Side-chain swaps in a minibinder against a tail fiber domain-containing protein

The target was a tail fiber domain-containing protein from Teredinibacter turnerae.

Target sequence: MRHIFTDEGDFYADGEMRSGYSDERLKNNEGELTNALAALCQWKICKYTPSATAQQWLNNKKPPQVDIGISVQSVERHFPELVVPAPFDIGEIGESITGEHYKTIRYERTVVVVAAAL

Starting binder: SRREYYRRFARIVARLIEAFSSIYRSMRRRIEAAGRPSRYEIAEAEGVRAALEGLREIYRRLLAML

A model of the two together, with the target as the first chain:
């Protein structure tokens, strides 16, 4: 894991600055997360095998196996804020390499949604 | 009831822990096989690992409420 702490105390982790900031004065409030438990209940968790495309781009020639995952589409329905372009599909200028605009979840931020359900 | 709410919530968190654990193992297998994984792939896997730690802590707290 590359986590860059320079002499200046930079916050750069692999991929980019992930936490951003916490001080309310740096934020324009867009309201509280509501109905978090109801939204969590609708996240689609299922078993899958990789598609031909996933085998091509993500499998490194290993035999396909049944895996467990979360549908990014089900997360996006309630929390588009948690959805970003998939790393394998990000080109040098931010374009979709495949043209299909594959997506992934900001997994580390999902815990905030779970905490809001408390 | 409050107890039923916490039971339902604990079940959902347990399902998320199972899913994120599976996702993390899959990402780790891919990274180990890649030879030179991208920084984005490493960051994504680390994000899942960090989320797992948070989910496990929340789960532990929910069980203490039951």
């Amino acid at each position: 894991m590359r986590h860059i702490f320079t002499d200046e105390g930079d916050f750069y982790a692999d991929g980019e600055m992930r936490s951003g900031y916490s001080d309310e004065r740096l934020k324009n409030n867009e309201g509280e997360l509501t109905n978090a438990l109801a939204a969590l209940c609708q996240w689609k968790i299922c078993k899958y095998t990789p598609s031909a495309t996933a085998q091509q781009w993500l499998n490194n020639k290993k035999p396909p196996q049944v895996d467990i995952g979360i549908s990014v589409q089900s997360v996006e329905r309630h929390f588009p804020e948690l959805v970003v372009p998939a790393p394998f599909d990000i080109g040098e200028i931010g374009e979709s390499i495949t043209g299909e605009h594959y997506k992934t979840i900001r997994y580390e931020r999902t815990v905030v949604v779970v905490a809001a359900a408390l | 009831s409050r107890r039923e709410y916490y039971r339902r919530f604990a079940r959902i968190v347990a399902r998320l822990i199972e899913a994120f654990s599976s996702i993390y193992r899959s990402m780790r297998r891919r990274i180990e096989a890649a030879g030179r994984p991208s920084r984005y792939e490493i960051a994504e896997a680390e994000g899942v690992r960090a989320a797992l730690e948070g989910l496990r802590e929340i789960y532990r707290r929910l069980l203490a409420m039951l």

All structures and binding outcomes here were computed, and none was measured.

The first variant, R8->L, neither helped nor hurt predicted binding. In the binder's first helix, R8 had only grazed target L37 and C41, and leucine grazed L37 alone, while binder A19 gained contact with target I45. Position 8 seemed too peripheral to profit from a hydrophobic side chain. The starting binder remained the working design.

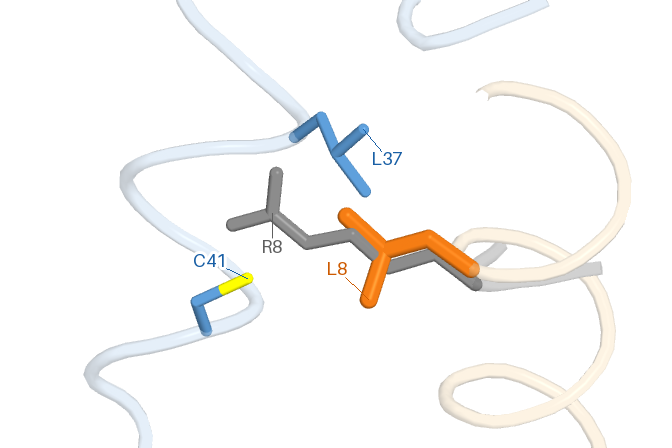
R8->L beside target L37 and C41, with the old side chain gray, the new one orange and target residues blue. Here and below, any dashes link polar atoms that lie close in one sampled model; some don't hold up in repeat predictions, and the text doesn't count them.

For the A19->I variant, predicted affinity fell sharply. In the first helix, A19 had rested against target I70, but with isoleucine the binder could not be placed reliably. The larger, branched side chain probably lacked room, and alanine stayed.

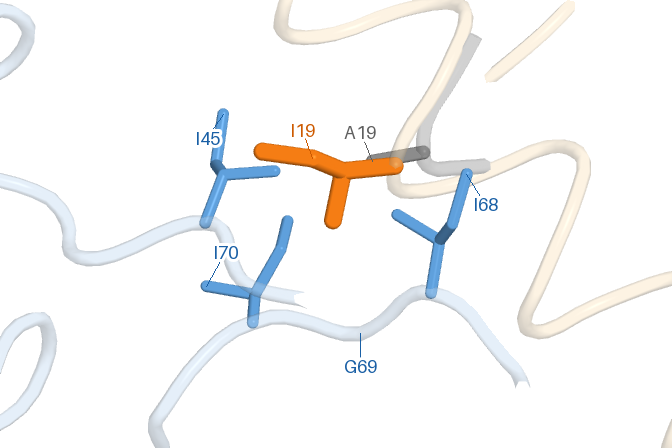
A19->I laid onto the earlier design's pose, with target I45, I68, G69 and I70.

S22->A was predicted to make the binder tighter. This first-helix serine had hydrogen-bonded to target D67 and the backbone of target I68. Alanine gave up both bonds but still packed against I68, and binder I12 lost contact with target L37. These contacts did not explain the gain, though alanine favors a helix and costs less to remove from water than serine. The swap entered the working design.

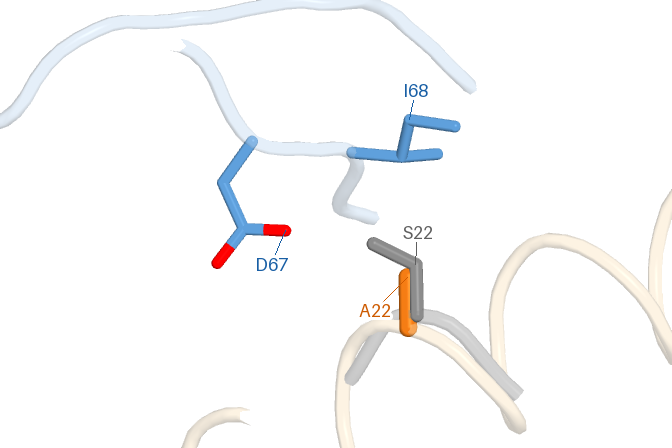
S22->A with target D67 and I68.

Binding was next modelled for A50->R, and the swap helped. In the second helix, A50 had made no lasting contact with the target. Arginine reached target E108, lying against it and forming a salt bridge, while binder I58 gained contact with target A115. Pairing a long, positive side chain with a carboxylate plausibly supplied the benefit. R50 was carried forward with A22.

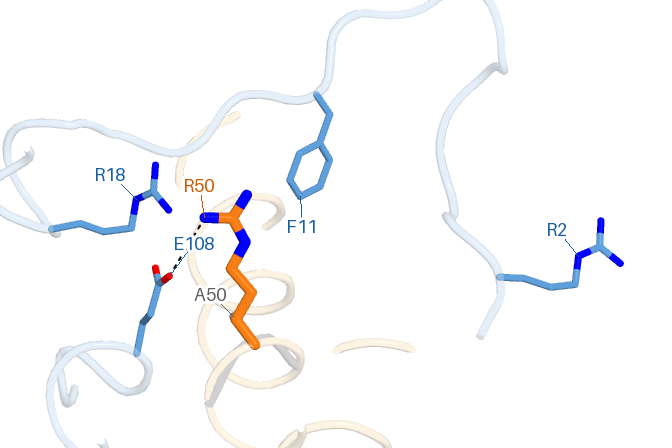
A50->R with target R2, F11, R18 and E108.

With I12->L, predicted affinity stayed about level with the working design. Isoleucine at this first-helix position had touched target C41, whereas leucine touched target L40. One nonpolar contact apparently substituted for another, and I12 was retained.

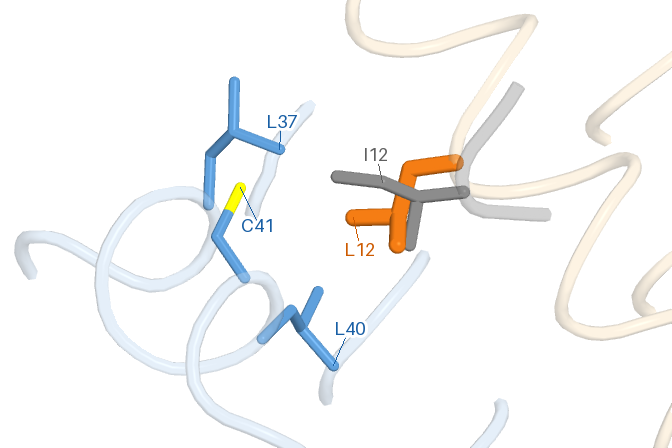
I12->L with target L37, L40 and C41.

I58->V gave a looser binder in the prediction. From the second helix, I58 had reached target V114 and A115, but valine, one carbon shorter, reached only V114. Elsewhere, binder I12 gained target L40 and binder Y40 lost target I90. Valine may have fitted this hydrophobic patch less snugly, and the swap was dropped.

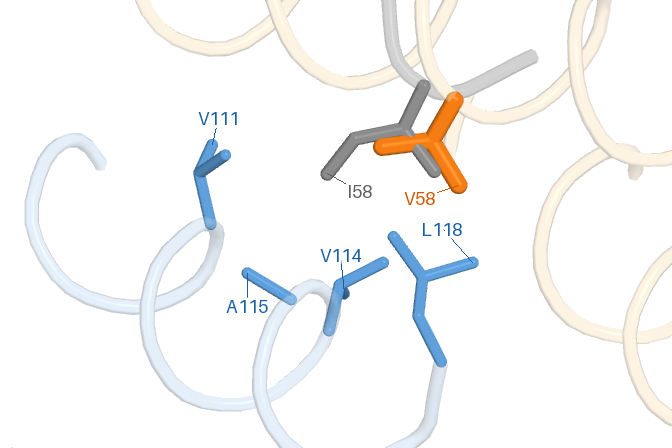
I58->V with target V111, V114, A115 and L118.

When L55->A was evaluated, it hurt predicted binding. The second-helix leucine had packed against target V114, while alanine merely brushed target V111. Binder F20 also lost its packing with target T110, as did binder R50 with target E108, although binder A51 gained target Y107. A methyl group was probably too small to cover this nonpolar surface, so L55 stayed.

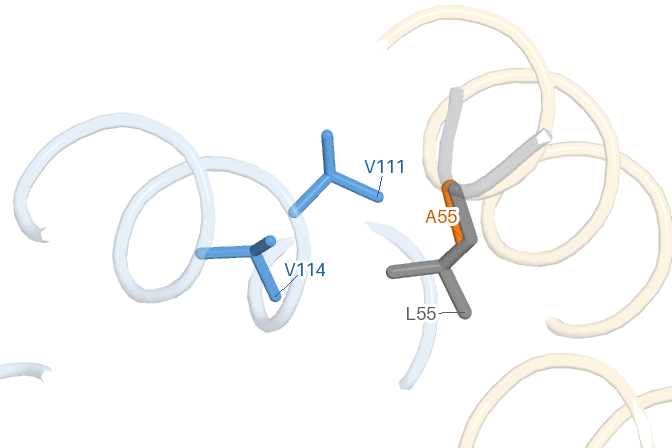
L55->A with target V111 and V114.

For the F9->N variant, computed affinity dropped steeply. In the first helix, F9 had nestled among target L37, V114, A117 and L118. Asparagine touched target C41 instead, and the binder shifted. Binder Y5 lost target L37 and its hydrogen bond to the target A117 backbone, binder F20 traded target Y107 for W43, and binder L16 gained target L40 and I45. A small polar amide seemed unable to anchor the helix in that hydrophobic cluster, and it was not kept.

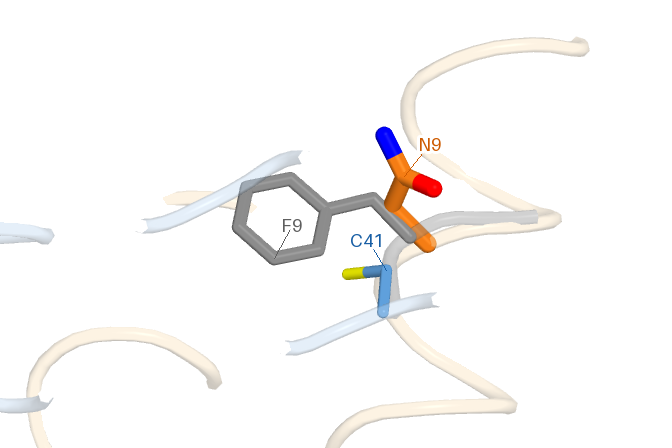
F9->N with target C41, the old binder laid onto the new pose.

R28->K left the modelled binder neither tighter nor looser. Neither residue made steady target contact from this first-helix position, and the positive charge was conserved, so the interface presumably felt little change. The working design kept R28.

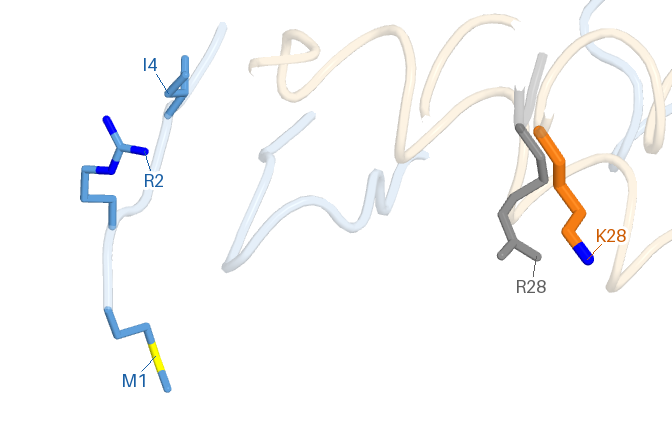
R28->K with target M1, R2 and I4.

Binding was then computed for E32->D, which made no appreciable difference. Both acidic side chains, also in the first helix, lacked a lasting partner on the target. Binder Y40 lost contact with target I90 at no evident cost. E32 stayed.

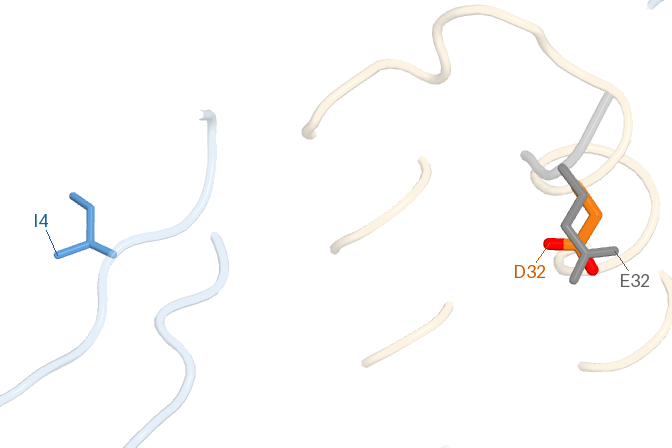
E32->D with target I4.

With I23->P, predicted affinity fell far below that of the working design. I23 had packed against target G69, I70 and Y107, and the variant yielded no trustworthy bound arrangement. Proline lacks the backbone amide hydrogen that a helix uses, so it probably distorted the first helix as well as removing that packing. The swap was discarded.

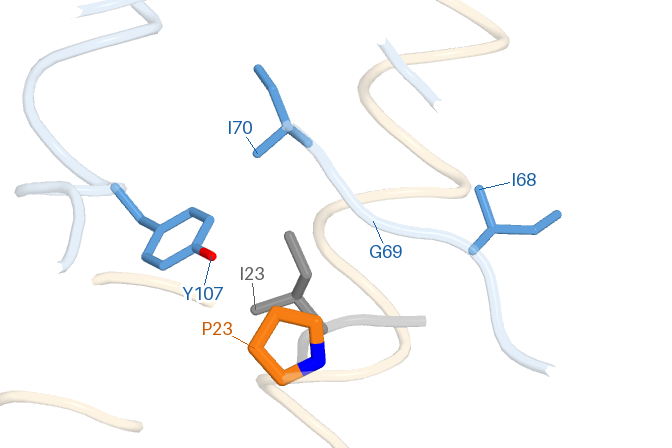
I23->P with target I68, G69, I70 and Y107.

E44->P was predicted to make the binder much looser. In the second helix, E44 had lain against target P87, T104 and Y107 and hydrogen-bonded to T104. With proline, the binder's placement became uncertain. Lost contacts, a disturbed helix or both could have been responsible, and E44 was retained.

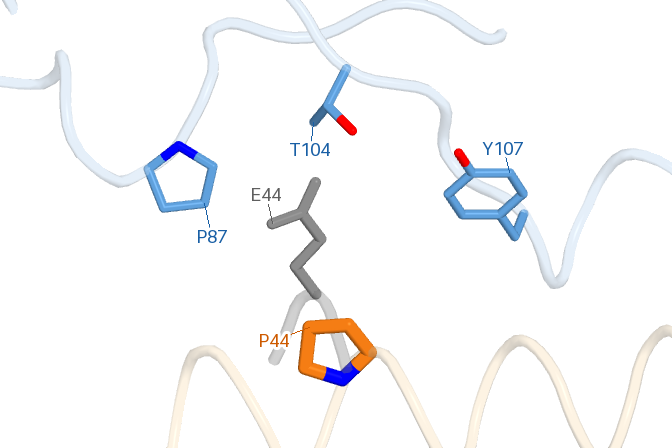
E44->P with target P87, T104 and Y107.

On evaluation, R28->D neither helped nor hurt predicted binding. Aspartate, like arginine, formed no persistent target contact. Tolerance of even a charge reversal suggested that this first-helix position contributed little to the interface. The working design was unchanged.

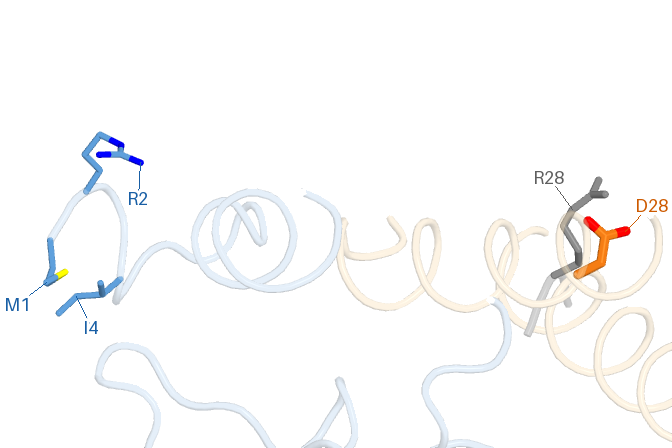
R28->D with target M1, R2 and I4.

For the F9->L variant, predicted affinity rose. Leucine kept the contacts with target L37, A117 and L118 but gave up V114. Nearby in the first helix, binder Y5 gained packing with target A117 and binder I12 with target L40, while across the bundle binder I58 lost target A115. Unlike asparagine, leucine preserved the site's hydrophobic character, and its smaller size may have let its neighbors settle closer. L9 joined the working design.

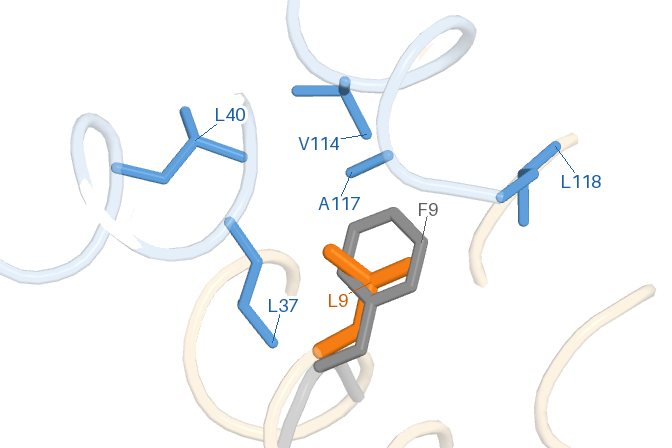
F9->L with target L37, L40, V114, A117 and L118.

I58->F made the binder far looser in the prediction. By then I58 lay against target V114 and L118, and with phenylalanine no dependable complex emerged. The rigid ring was probably too bulky for the space between the binder's second helix and the target. Isoleucine stayed.

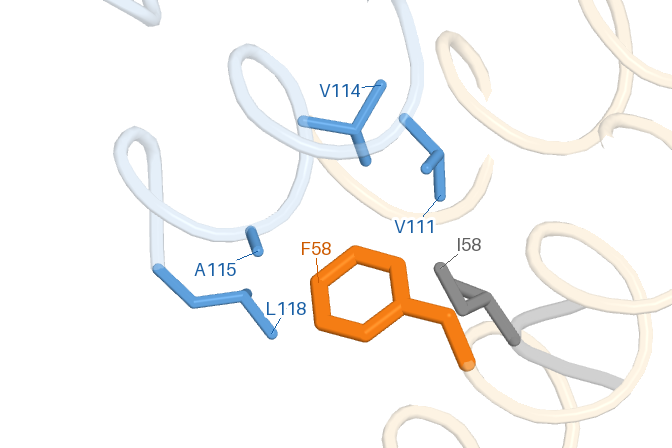
I58->F with target V111, V114, A115 and L118.

Binding was modelled for L16->W, which hurt it badly. From the first helix, L16 had touched target W43 and I45. Tryptophan kept both and added target L40, T110 and V114, but binder L9 lost target L37 and binder I12 lost target L40. The large indole may have gained its contacts by crowding its neighbors off the surface. The swap was dropped.

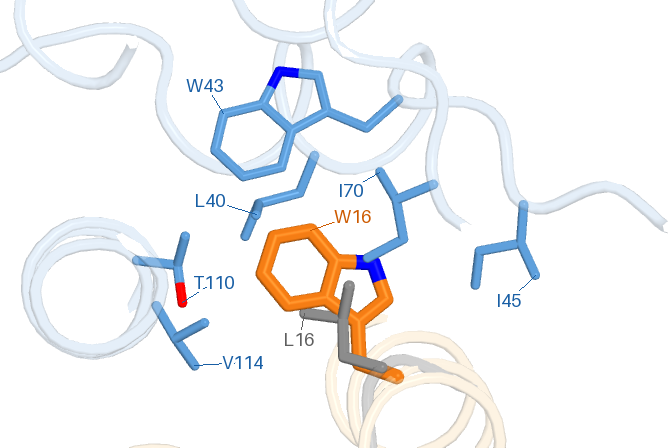
L16->W with target L40, W43, I45, I70, T110 and V114.

With I58->M, computed affinity fell relative to the working design. Methionine kept isoleucine's contacts with target V114 and L118 and added V111 and A115, so the contacts alone did not explain the loss. Ordering a flexible chain may have carried a cost. Together with valine and phenylalanine, the result suggested that this site favored isoleucine's particular size and shape, and I58 was kept.

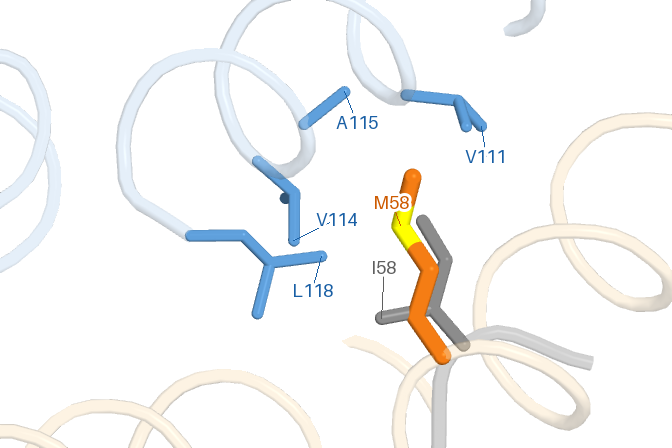
I58->M with target V111, V114, A115 and L118.

The best design overall combined S22->A, A50->R and F9->L. It had a confidently modelled interface and was predicted to bind far better than the start.

Final binder: SRREYYRRLARIVARLIEAFSAIYRSMRRRIEAAGRPSRYEIAEAEGVRRALEGLREIYRRLLAML

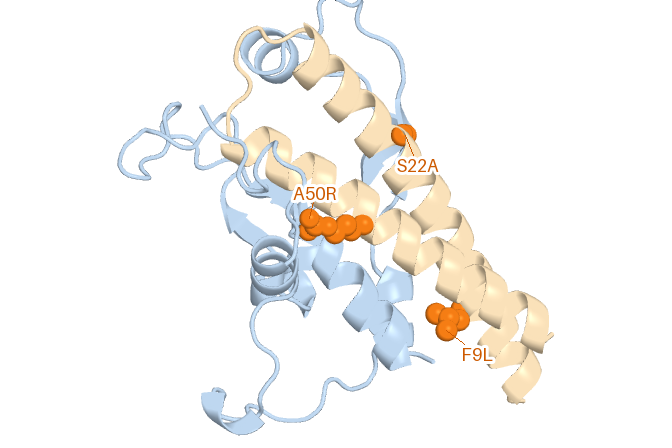
The final complex, with the target pale blue, the binder pale orange and the side chains from F9->L, S22->A and A50->R as orange spheres.

Against this target, the predictions favored two unbroken helices with closely fitted hydrophobic side chains. Binder Y5, L9, I12, L55, I58 and L62 covered the target's helical surface around L37, L40, C41, V114, A117 and L118. Among the residues tried, leucine did best at binder positions 9 and 55 and isoleucine at 58, while either served at 12. Binder L16, A19, F20, A22 and I23 met the region around target W43, I45, I68, I70 and Y107, with leucine preferred at 16 and alanine at 19 and 22. Binder E44 added packing and a hydrogen bond to target T104. Arginine was favored at binder position 50, although its salt bridge to target E108 was not among the final model's contacts, leaving its role less certain.

Binder positions 8, 28 and 32 tolerated the swaps tried. The predictions disfavored proline at 23 or 44, polar asparagine at 9, shorter side chains at 55 or 58, methionine at 58, and extra bulk at 16, 19 or 58. A side chain that touched more of the target did not necessarily improve predicted binding.